# Two Helices on a Plant Enzyme: A Worked Example in Binder Design

The target is the FAD-binding PCMH-type domain of cytokinin dehydrogenase 4 from rice, an enzyme that breaks down cytokinin plant hormones. The binder is a 94-residue minibinder. Every structure and every binding effect below is computed by a model; none is an experimental result.

Target sequence: CSLLPAAVLHPGSVSDVAATVRRVFQLGRSSPLTVAARGHGHSLLGQSQAAGGIVVKMESLAAAAARAVRVHGGASPHVDAPGGELWINVLHETLKHGLAPRSWTDYLHLTVGGTLSNAGVSGQAFRHGPQVSNVNQLEIVTGRGEVVTCSHEVNSDLFYAALGGLGQFGIITRARIALEPA

Starting design: QYYPYSSSSISNDFIRRYIRAYVRLARRANEDGDRELLERLLRNLARNMKKFMSYKKDLRFSEDDGRYRYVIKFDDDTYEIEDDGDDLRIRYRR

Predicted structure:
């Protein structure tokens, strides 16, 4: 068995991710084929690799531009960011609005989805709170290939399982992050 | 290479909701006989409690050798979670 993936998916949409996961699910438990999401060219503790399976490059989804970072002001300011988006781009966009996430990693070249899947910690844990405590909503492709929106109030069990779930409960395709004045 | 600095901690409410979600999922997996899912949930819970201890100074987590037996304490809450391969037992007290 190789440590390398059998295939790499460059998704152009959330539908591409969902279809791939659904196809793997349909092969059943007798198949060794698995799916893992990969962020910005490096693994988080090795969990972004699917030896002998399919690796989904989440950067390709963010680069499609249809899933842009969107900042929302008002009484409960937040940003919607694609899972494959880099924190540096999220930060830059929110700063244009005088806003910023309450906490973030020192290394901003990690993806939103990757860091949230690893409980918001990527080797810079000593000075910053985990980003997972500031997430208001997630969009997730489940292990059955279903696209589900979840939050503290809706599908909450999936919401909490996905935060720090290392991809085991789904692939985070979009996150809504609470903001505060910068 | 500008990046704003911020420090934060994990609230009692977040940890309580996190643990309760995992407990509900574990009970469902147990009721369904899905041992693989149950074990994944318990392993992930333990890993995340260990990480969260860096951000919540009153959070205590201990685990026993070889099988899934956890004690989680924070604020006035205590959770005891044990799966011995046959039975899943969960105790909560305040």
């Amino acid at each position: 068995c190789s440590l390398l993936p059998a295939a790499v998916l460059h998704p152009g949409s959330v539908s591409d991710v969902a279809a791939t996961v659904r196809r793997v699910f349909q092969l059943g438990r007798s198949s060794p084929l698995t799916v893992a999401a990969r962020g910005h060219g490096h693994s988080l503790l090795g969990q972004s690799q699917a030896a002998g399976g399919i690796v989904v490059k989440m950067e390709s989804l963010a680069a499609a531009a249809a899933r842009a970072v969107r900042v929302h002001g008002g009484a409960s300011p937040h940003v919607d960011a694609p899972g494959g988006e880099l924190w540096i781009n999220v930060l830059h966009e929110t700063l244009k609005h005088g806003l910023a996430p309450r906490s973030w990693t020192d290394y901003l070249h990690l993806t939103v989805g990757g860091t949230l899947s690893n409980a918001g910690v990527s080797g810079q844990a000593f000075r910053h709170g985990p980003q997972v405590s500031n997430v208001n909503q997630l969009e997730i492709v489940t292990g059955r290939g279903e696209v589900v929106t979840c939050s503290h109030e809706v599908n909450s069990d999936l919401f909490y399982a996905a935060l720090g779930g290392l991809g085991q409960f789904g692939i985070i395709t979009r996150a809504r992050i609470a903001l505060e004045p910068a | 290479q500008y990046y704003p600095y911020s420090s934060s901690s994990i609230s009692n409410d977040f940890i309580r909701r996190y643990i309760r979600a995992y407990v509900r999922l574990a009970r469902r997996a147990n009721e369904d006989g899905d041992r693989e899912l149950l074990e994944r949930l318990l392993r992930n819970l333990a890993r995340n409690m260990k990480k969260f201890m860096s951000y919540k100074k009153d959070l205590r987590f201990s685990e026993d050798d070889g099988r899934y037996r956890y004690v989680i304490k924070f604020d006035d809450d205590t959770y005891e979670i044990e799966d011995d391969g046959d039975d899943l037992r969960i105790r909560y007290r305040r």

## How the starting design sits

Two binder helices carry most of the interface. On helix 1, F14 packs on the target's V132, S133 and Y160, while R17 and R24 form salt bridges with the target's E153 and D157. On helix 2, L37 and L41 pack on the target's F169, and R47, N48 and K51 hydrogen-bond around N118 and G164. Y55, in the loop that follows, packs along the target's V121 and H128 to P130. Each mutant below is built on the parent, meaning the best design so far.

## The outer face of helix 1

The first mutant combines I10R, R17H and N30L, all on helix 1. It seems that this trio, placed in the parent, is inconsequential for predicted binding, so the starting design remains the parent. I10 packs on the target's P130, whereas R10 sits near R102, a like charge. R17 gives up its salt bridge with E153, but H17 packs on H152 and Y160. Position 30 has no steady contact either way. Gains and losses plausibly offset each other.

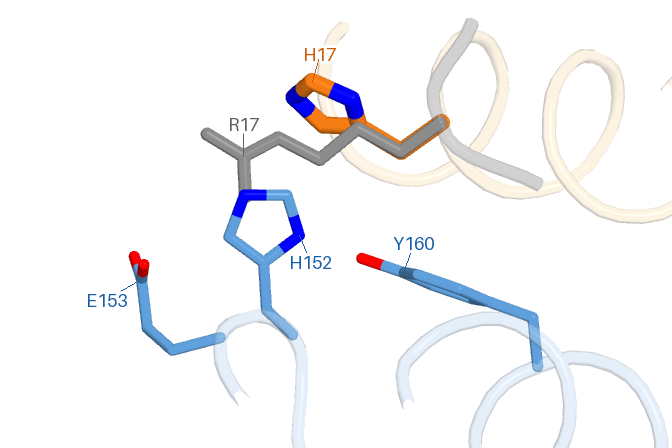
Close-up of R17H with the target's H152, E153 and Y160: the old side chain is gray, the new one orange and the target's residues blue. The close-ups each come from a single predicted structure, whose polar contacts are dashed; some don't hold up in repeat predictions, and the text doesn't count them.

## Charged and polar anchors on both helices

The next mutant carries R24E, E36L and R47A. Here is the predicted call: binding is sharply down, and the parent stays. The model finds no trustworthy placement for this mutant, so only the lost contacts can be read. R24 pairs with the target's D157, and a glutamate there would likely repel it. R47 hydrogen-bonds to N118 and packs on L166, which alanine is too short to replace. E36 has no steady contact. The three effects cannot be separated.

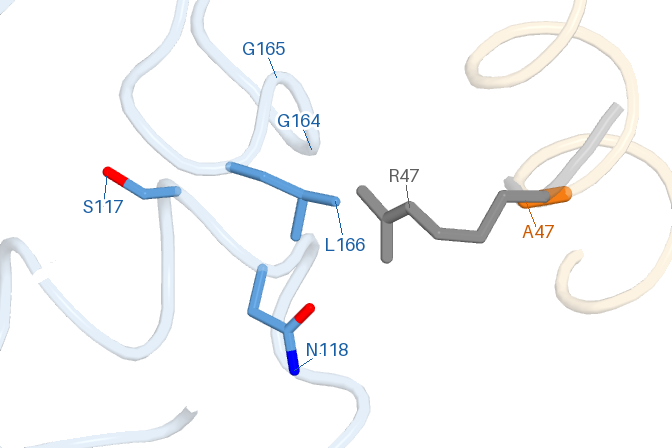
Close-up of R47A with the target's S117, N118, G164, G165 and L166.

L25V and R47K come next, one on each helix. The mutant's predicted binding falls far below the parent's, and the parent is kept. L25 packs on D157 and R47 reaches N118 and L166. Both replacements are conservative, yet the complex again has no dependable pose. Valine's smaller side chain may fill less of the space at position 25, but the pair does not show which change matters more.

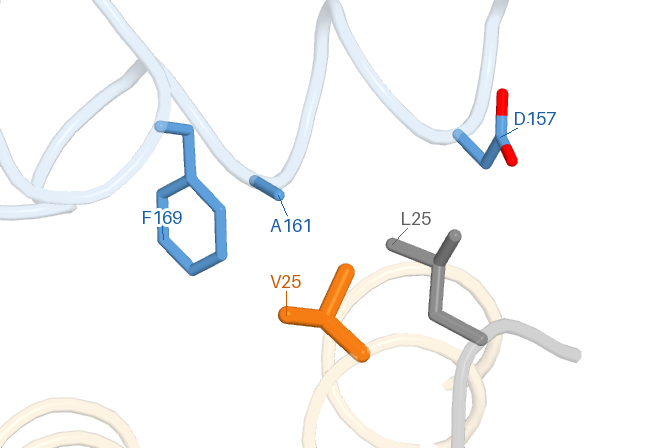
Close-up of L25V with the target's D157, A161 and F169.

## The F169 contact and the binder's edges

This mutant joins P4N, L37K and E63A. Its predicted binding strength shrinks, plainly but not drastically, and the parent is unchanged. Positions 4 and 63 touch nothing steadily before or after. L37 packs on the target's F169, and K37 does not. Losing a greasy contact with an aromatic ring is the likeliest reason, although the other two substitutions are not ruled out.

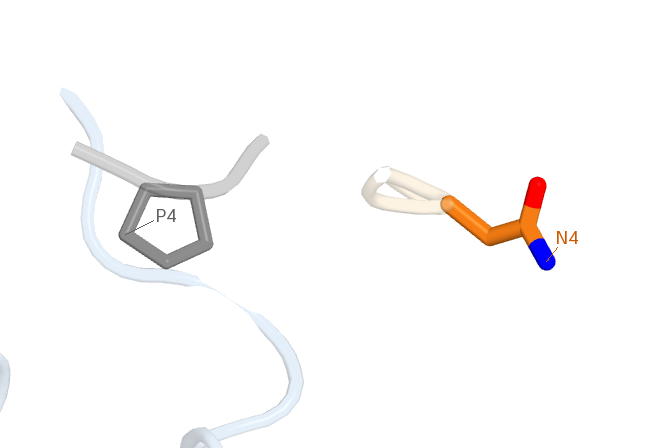
Close-up of P4N, with the old binder laid onto the new pose; no target residue is close enough to be drawn.

## The middle of helix 1

Y18T is tested alone. The model estimates that it boosts binding, so this mutant becomes the new parent. Y18 packs on the target's Y160 and hydrogen-bonds to the backbone of L163; T18 only grazes Y160. Meanwhile F14 gains packing on L163, but I10, A21 and Y55 each lose a contact. The smaller threonine may leave F14 more room, though the contacts alone do not fully account for the gain.

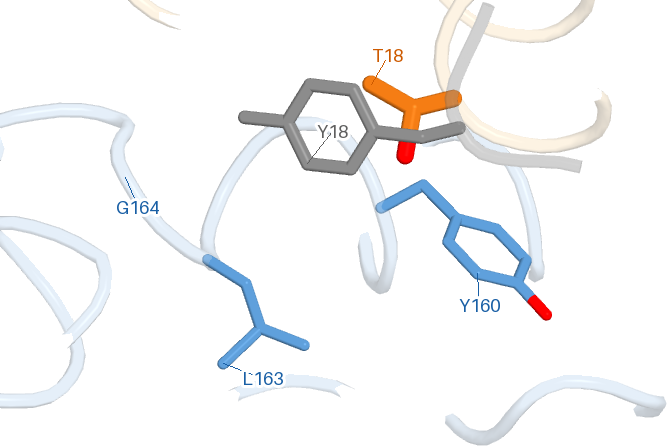
Close-up of Y18T with the target's Y160, L163 and G164.

I10M, L25I and L41M then swap one greasy side chain for another. It seems that the set is strongly unfavorable to predicted binding, and the Y18T design remains the parent. M10 packs on S133, where I10 has only light contacts, and M41 still packs on F169. I25, however, leaves D157 for F169 as the whole pose shifts. Similar greasiness evidently does not guarantee the same fit, but no single substitution can be blamed.

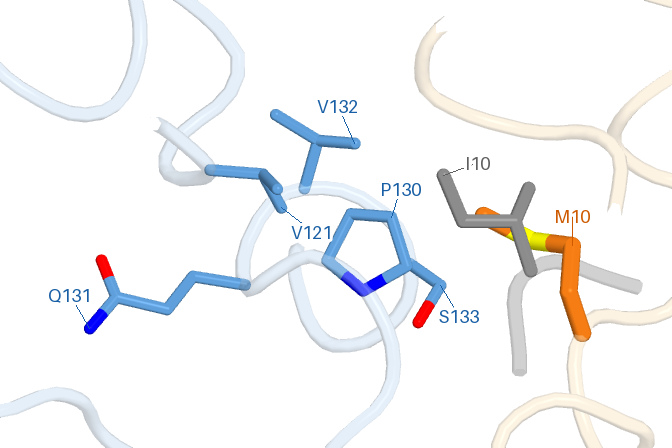
Close-up of I10M with the target's V121, P130, Q131, V132 and S133.

F14L and K51M alter one residue on each helix. The predicted call is binding down by a wide margin, with no change of parent. F14 packs on the target's V132, S133, Y160 and L163, and K51 hydrogen-bonds to the backbone of N118. The mutant has no reliable pose. Leucine lacks the aromatic ring and methionine lacks the charge, so both losses may contribute.

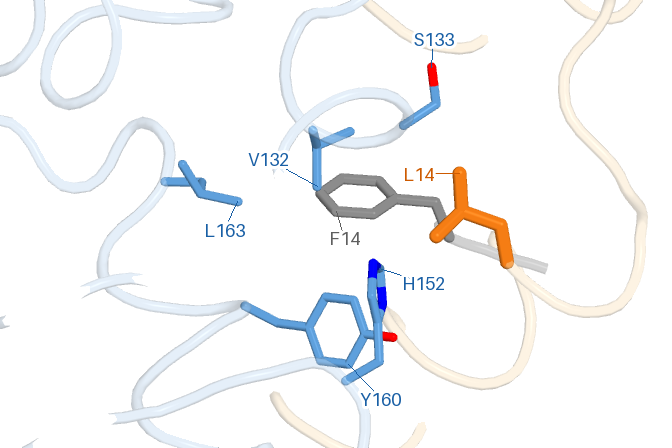
Close-up of F14L with the target's V132, S133, H152, Y160 and L163.

## The start of helix 1

P4F, S6Y and S8K add bulk around the first turn. This mutant's predicted binding drops far below the parent's, which is retained. In the parent, P4 has no steady contact, S6 lightly meets the target's H128, and the backbone of S8 hydrogen-bonds to Q131. No credible pose emerges for the mutant. Three larger side chains may crowd this end, but their effects are not separated.

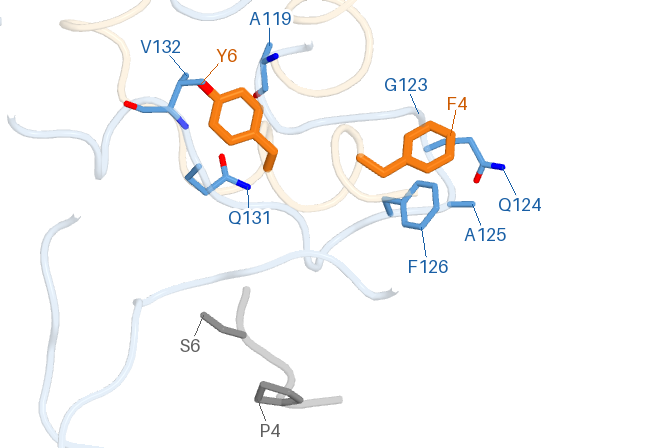
Close-up of S6Y and P4F, with the mutant laid onto the earlier design's pose and the target's A119, G123, Q124, A125, F126, Q131 and V132 drawn.

I10R and R17H now return on the Y18T background, joined by D86R. For this mutant, predicted binding strength grows, and it becomes the new parent. R10 hydrogen-bonds to the backbone of S133 and to N136, replacing the light contacts of I10. H17 packs on H152 and Y160, where R17 has a hydrogen bond to the backbone of H152 and packs on Y160. Position 86 touches nothing steadily. The new polar contacts of R10 are a reasonable explanation, but the trio is not dissected.

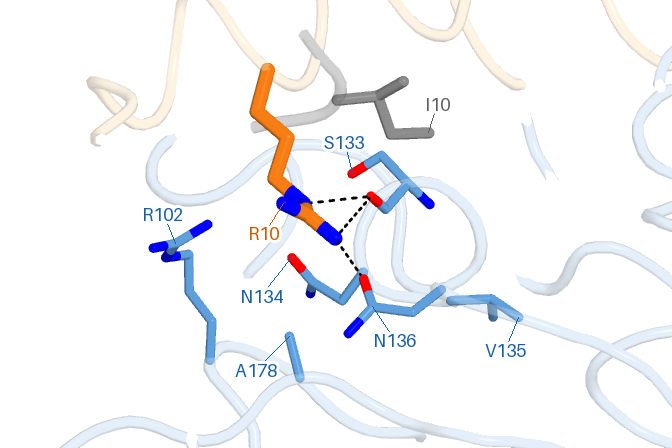
Close-up of I10R, with the old binder laid onto the new pose and the target's R102, S133, N134, V135, N136 and A178 drawn.

## Helix 2 beside N118 and L166

L37M and R47K are paired on helix 2. The model estimates that they diminish binding, and the parent holds. M37 touches F169 as lightly as L37 does. K47 still packs on L166 but loses the hydrogen bond that R47 makes to the backbone of N118, and F52 loses P130. The missing hydrogen bond is a plausible cause, though L37M may also contribute.

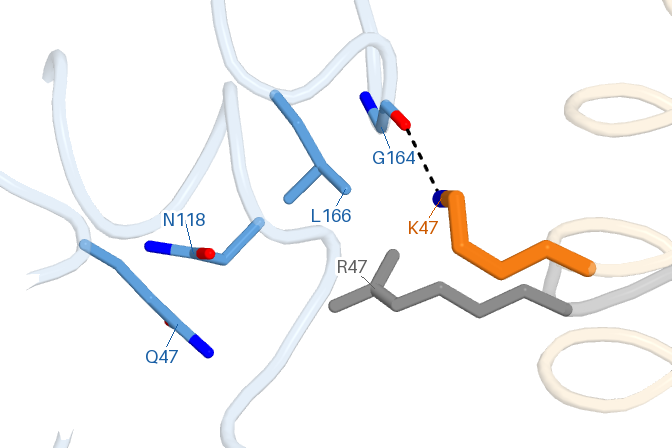
Close-up of R47K with the target's Q47, N118, G164 and L166.

## Small and charged residues facing D157

A21L and K51H are made together. It seems that the pair is strongly unfavorable to predicted binding; the parent is not replaced. A21 packs on the target's D157 and Y160, and K51 hydrogen-bonds to the backbone of N118. With no settled pose for the mutant, the likeliest reading is that leucine is too large for a close-packed spot, but K51H may share the blame.

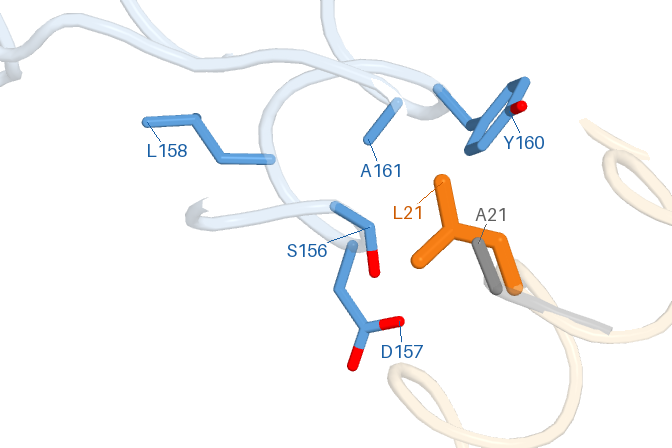
Close-up of A21L, with the mutant laid onto the earlier design's pose and the target's S156, D157, L158, Y160 and A161 drawn.

S7E, R10E and S11Y return to the start of helix 1. The predicted call is binding heavily down, with the parent kept. E10 forms a salt bridge with the target's R102 but gives up R10's hydrogen bonds to S133 and N136. Y11 packs on P130, while F52 loses that residue. E7 has no steady contact. The new contacts look attractive on their own, so they do not explain the size of the fall.

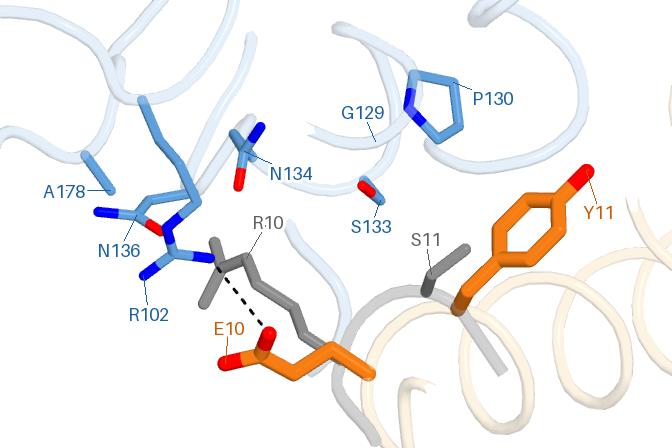
Close-up of R10E and S11Y with the target's R102, G129, P130, S133, N134, N136 and A178.

A21V and R24K make smaller changes beside D157. This mutant's predicted binding lies far below the parent's, and the parent stands. V21 still packs on D157 and Y160, and K24 keeps both its packing and its salt bridge with D157. Elsewhere the pose shifts: L25 loses D157, N48 loses G164 and F52 loses A119. Valine's added bulk may cause the shift, but R24K is not excluded.

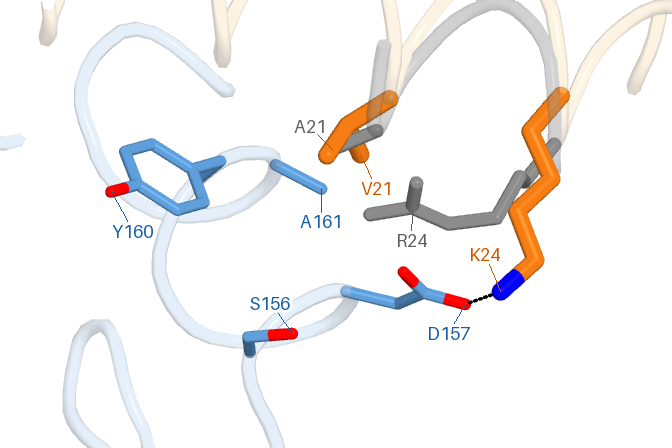
Close-up of A21V and R24K with the target's S156, D157, Y160 and A161.

## The N-terminal loop

Y2F is a single substitution that removes one hydroxyl. For this mutant, predicted binding strength shrinks, and the parent remains. Neither Y2 nor F2 has a steady contact with the target, so the contacts offer no explanation.

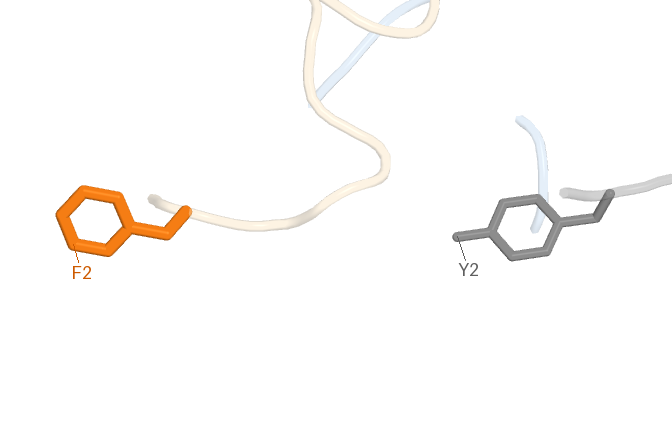
Close-up of Y2F, with the old binder laid onto the new pose; no target residue is close enough to be drawn.

## Aromatic packing between the helices

Y22H and F52Y each exchange one ring for another. The model estimates that the pair boosts binding, making this mutant the new parent. H22 still packs on the target's A161, and Y52 still packs on A119, P130 and V132. N44 gains a hydrogen bond to the backbone of A161 and packing on F169, while R47 loses its hydrogen bond to the backbone of N118. The gains at N44 may outweigh that loss; neither substitution is tested alone.

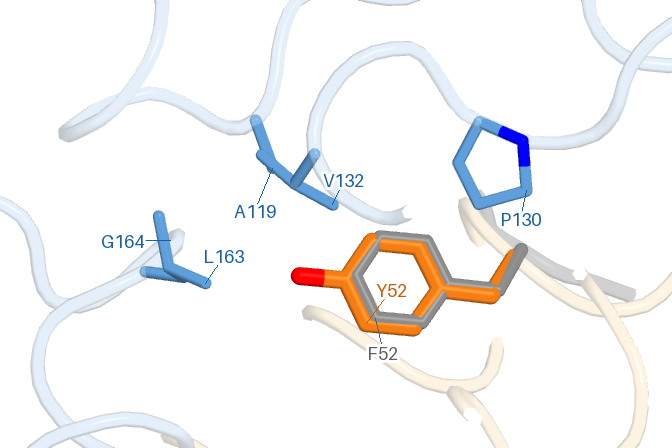
Close-up of F52Y with the target's A119, P130, V132, L163 and G164.

E36D, L41Q and K51Y all fall on helix 2. It seems that together they are strongly unfavorable to predicted binding, and the parent is unchanged. In the parent, E36 forms a salt bridge with the target's R29, L41 packs on F169 and K51 hydrogen-bonds to the backbone of N118. The mutant has no trustworthy pose. Q41 is more polar than leucine and Y51 lacks lysine's charge, so either could hurt, as could the shorter D36.

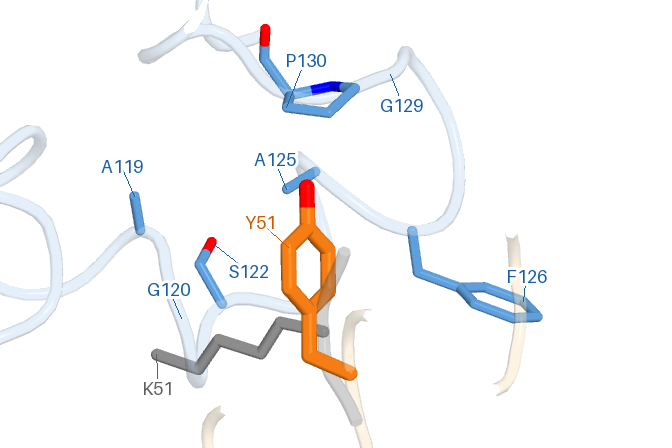
Close-up of K51Y with the target's A119, G120, S122, A125, F126, G129 and P130.

## The best design and what this target wants

The overall best is the Y22H + F52Y mutant, which also carries Y18T, I10R, R17H and D86R. Its predicted binding is far better than the starting design's.

Final design: QYYPYSSSSRSNDFIRHTIRAHVRLARRANEDGDRELLERLLRNLARNMKKYMSYKKDLRFSEDDGRYRYVIKFDDDTYEIEDDGRDLRIRYRR

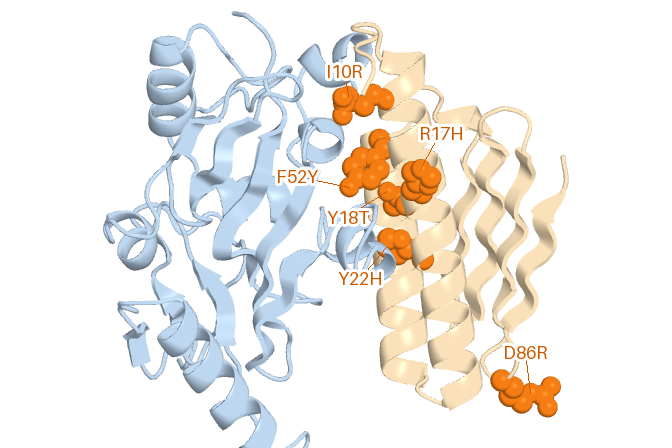
The whole final complex, with the target pale blue, the binder pale orange and the side chains that differ from the start shown as orange spheres.

The predictions favor a helix 1 that is aromatic at F14, small at A21 and positively charged at R24, facing the target's V132, Y160 and D157. Leucine and valine at 21 both appear in much weaker mutants, though never alone. T18 is the clearest lesson, because it is tested by itself: a larger side chain with more contacts is not automatically better. R10 and H17 are acceptable or helpful depending on the background, while E10 appears only in a much weaker mutant.

On helix 2, the predictions favor greasy side chains at L37 and L41 near F169, arginine at R47 by L166, and lysine at K51 by N118. Every replacement tried at these four positions belongs to a weaker mutant, always with other changes. An aromatic residue at 52 suits A119, P130 and V132, and tyrosine serves there in the best design.

What to avoid, then, is reversed charge facing D157, added bulk at position 21, and polar or charged side chains against F169. Even gentle swaps at L25 accompany large predicted losses. Y2 deserves caution too, since changing it weakens predicted binding without any visible contact to explain why.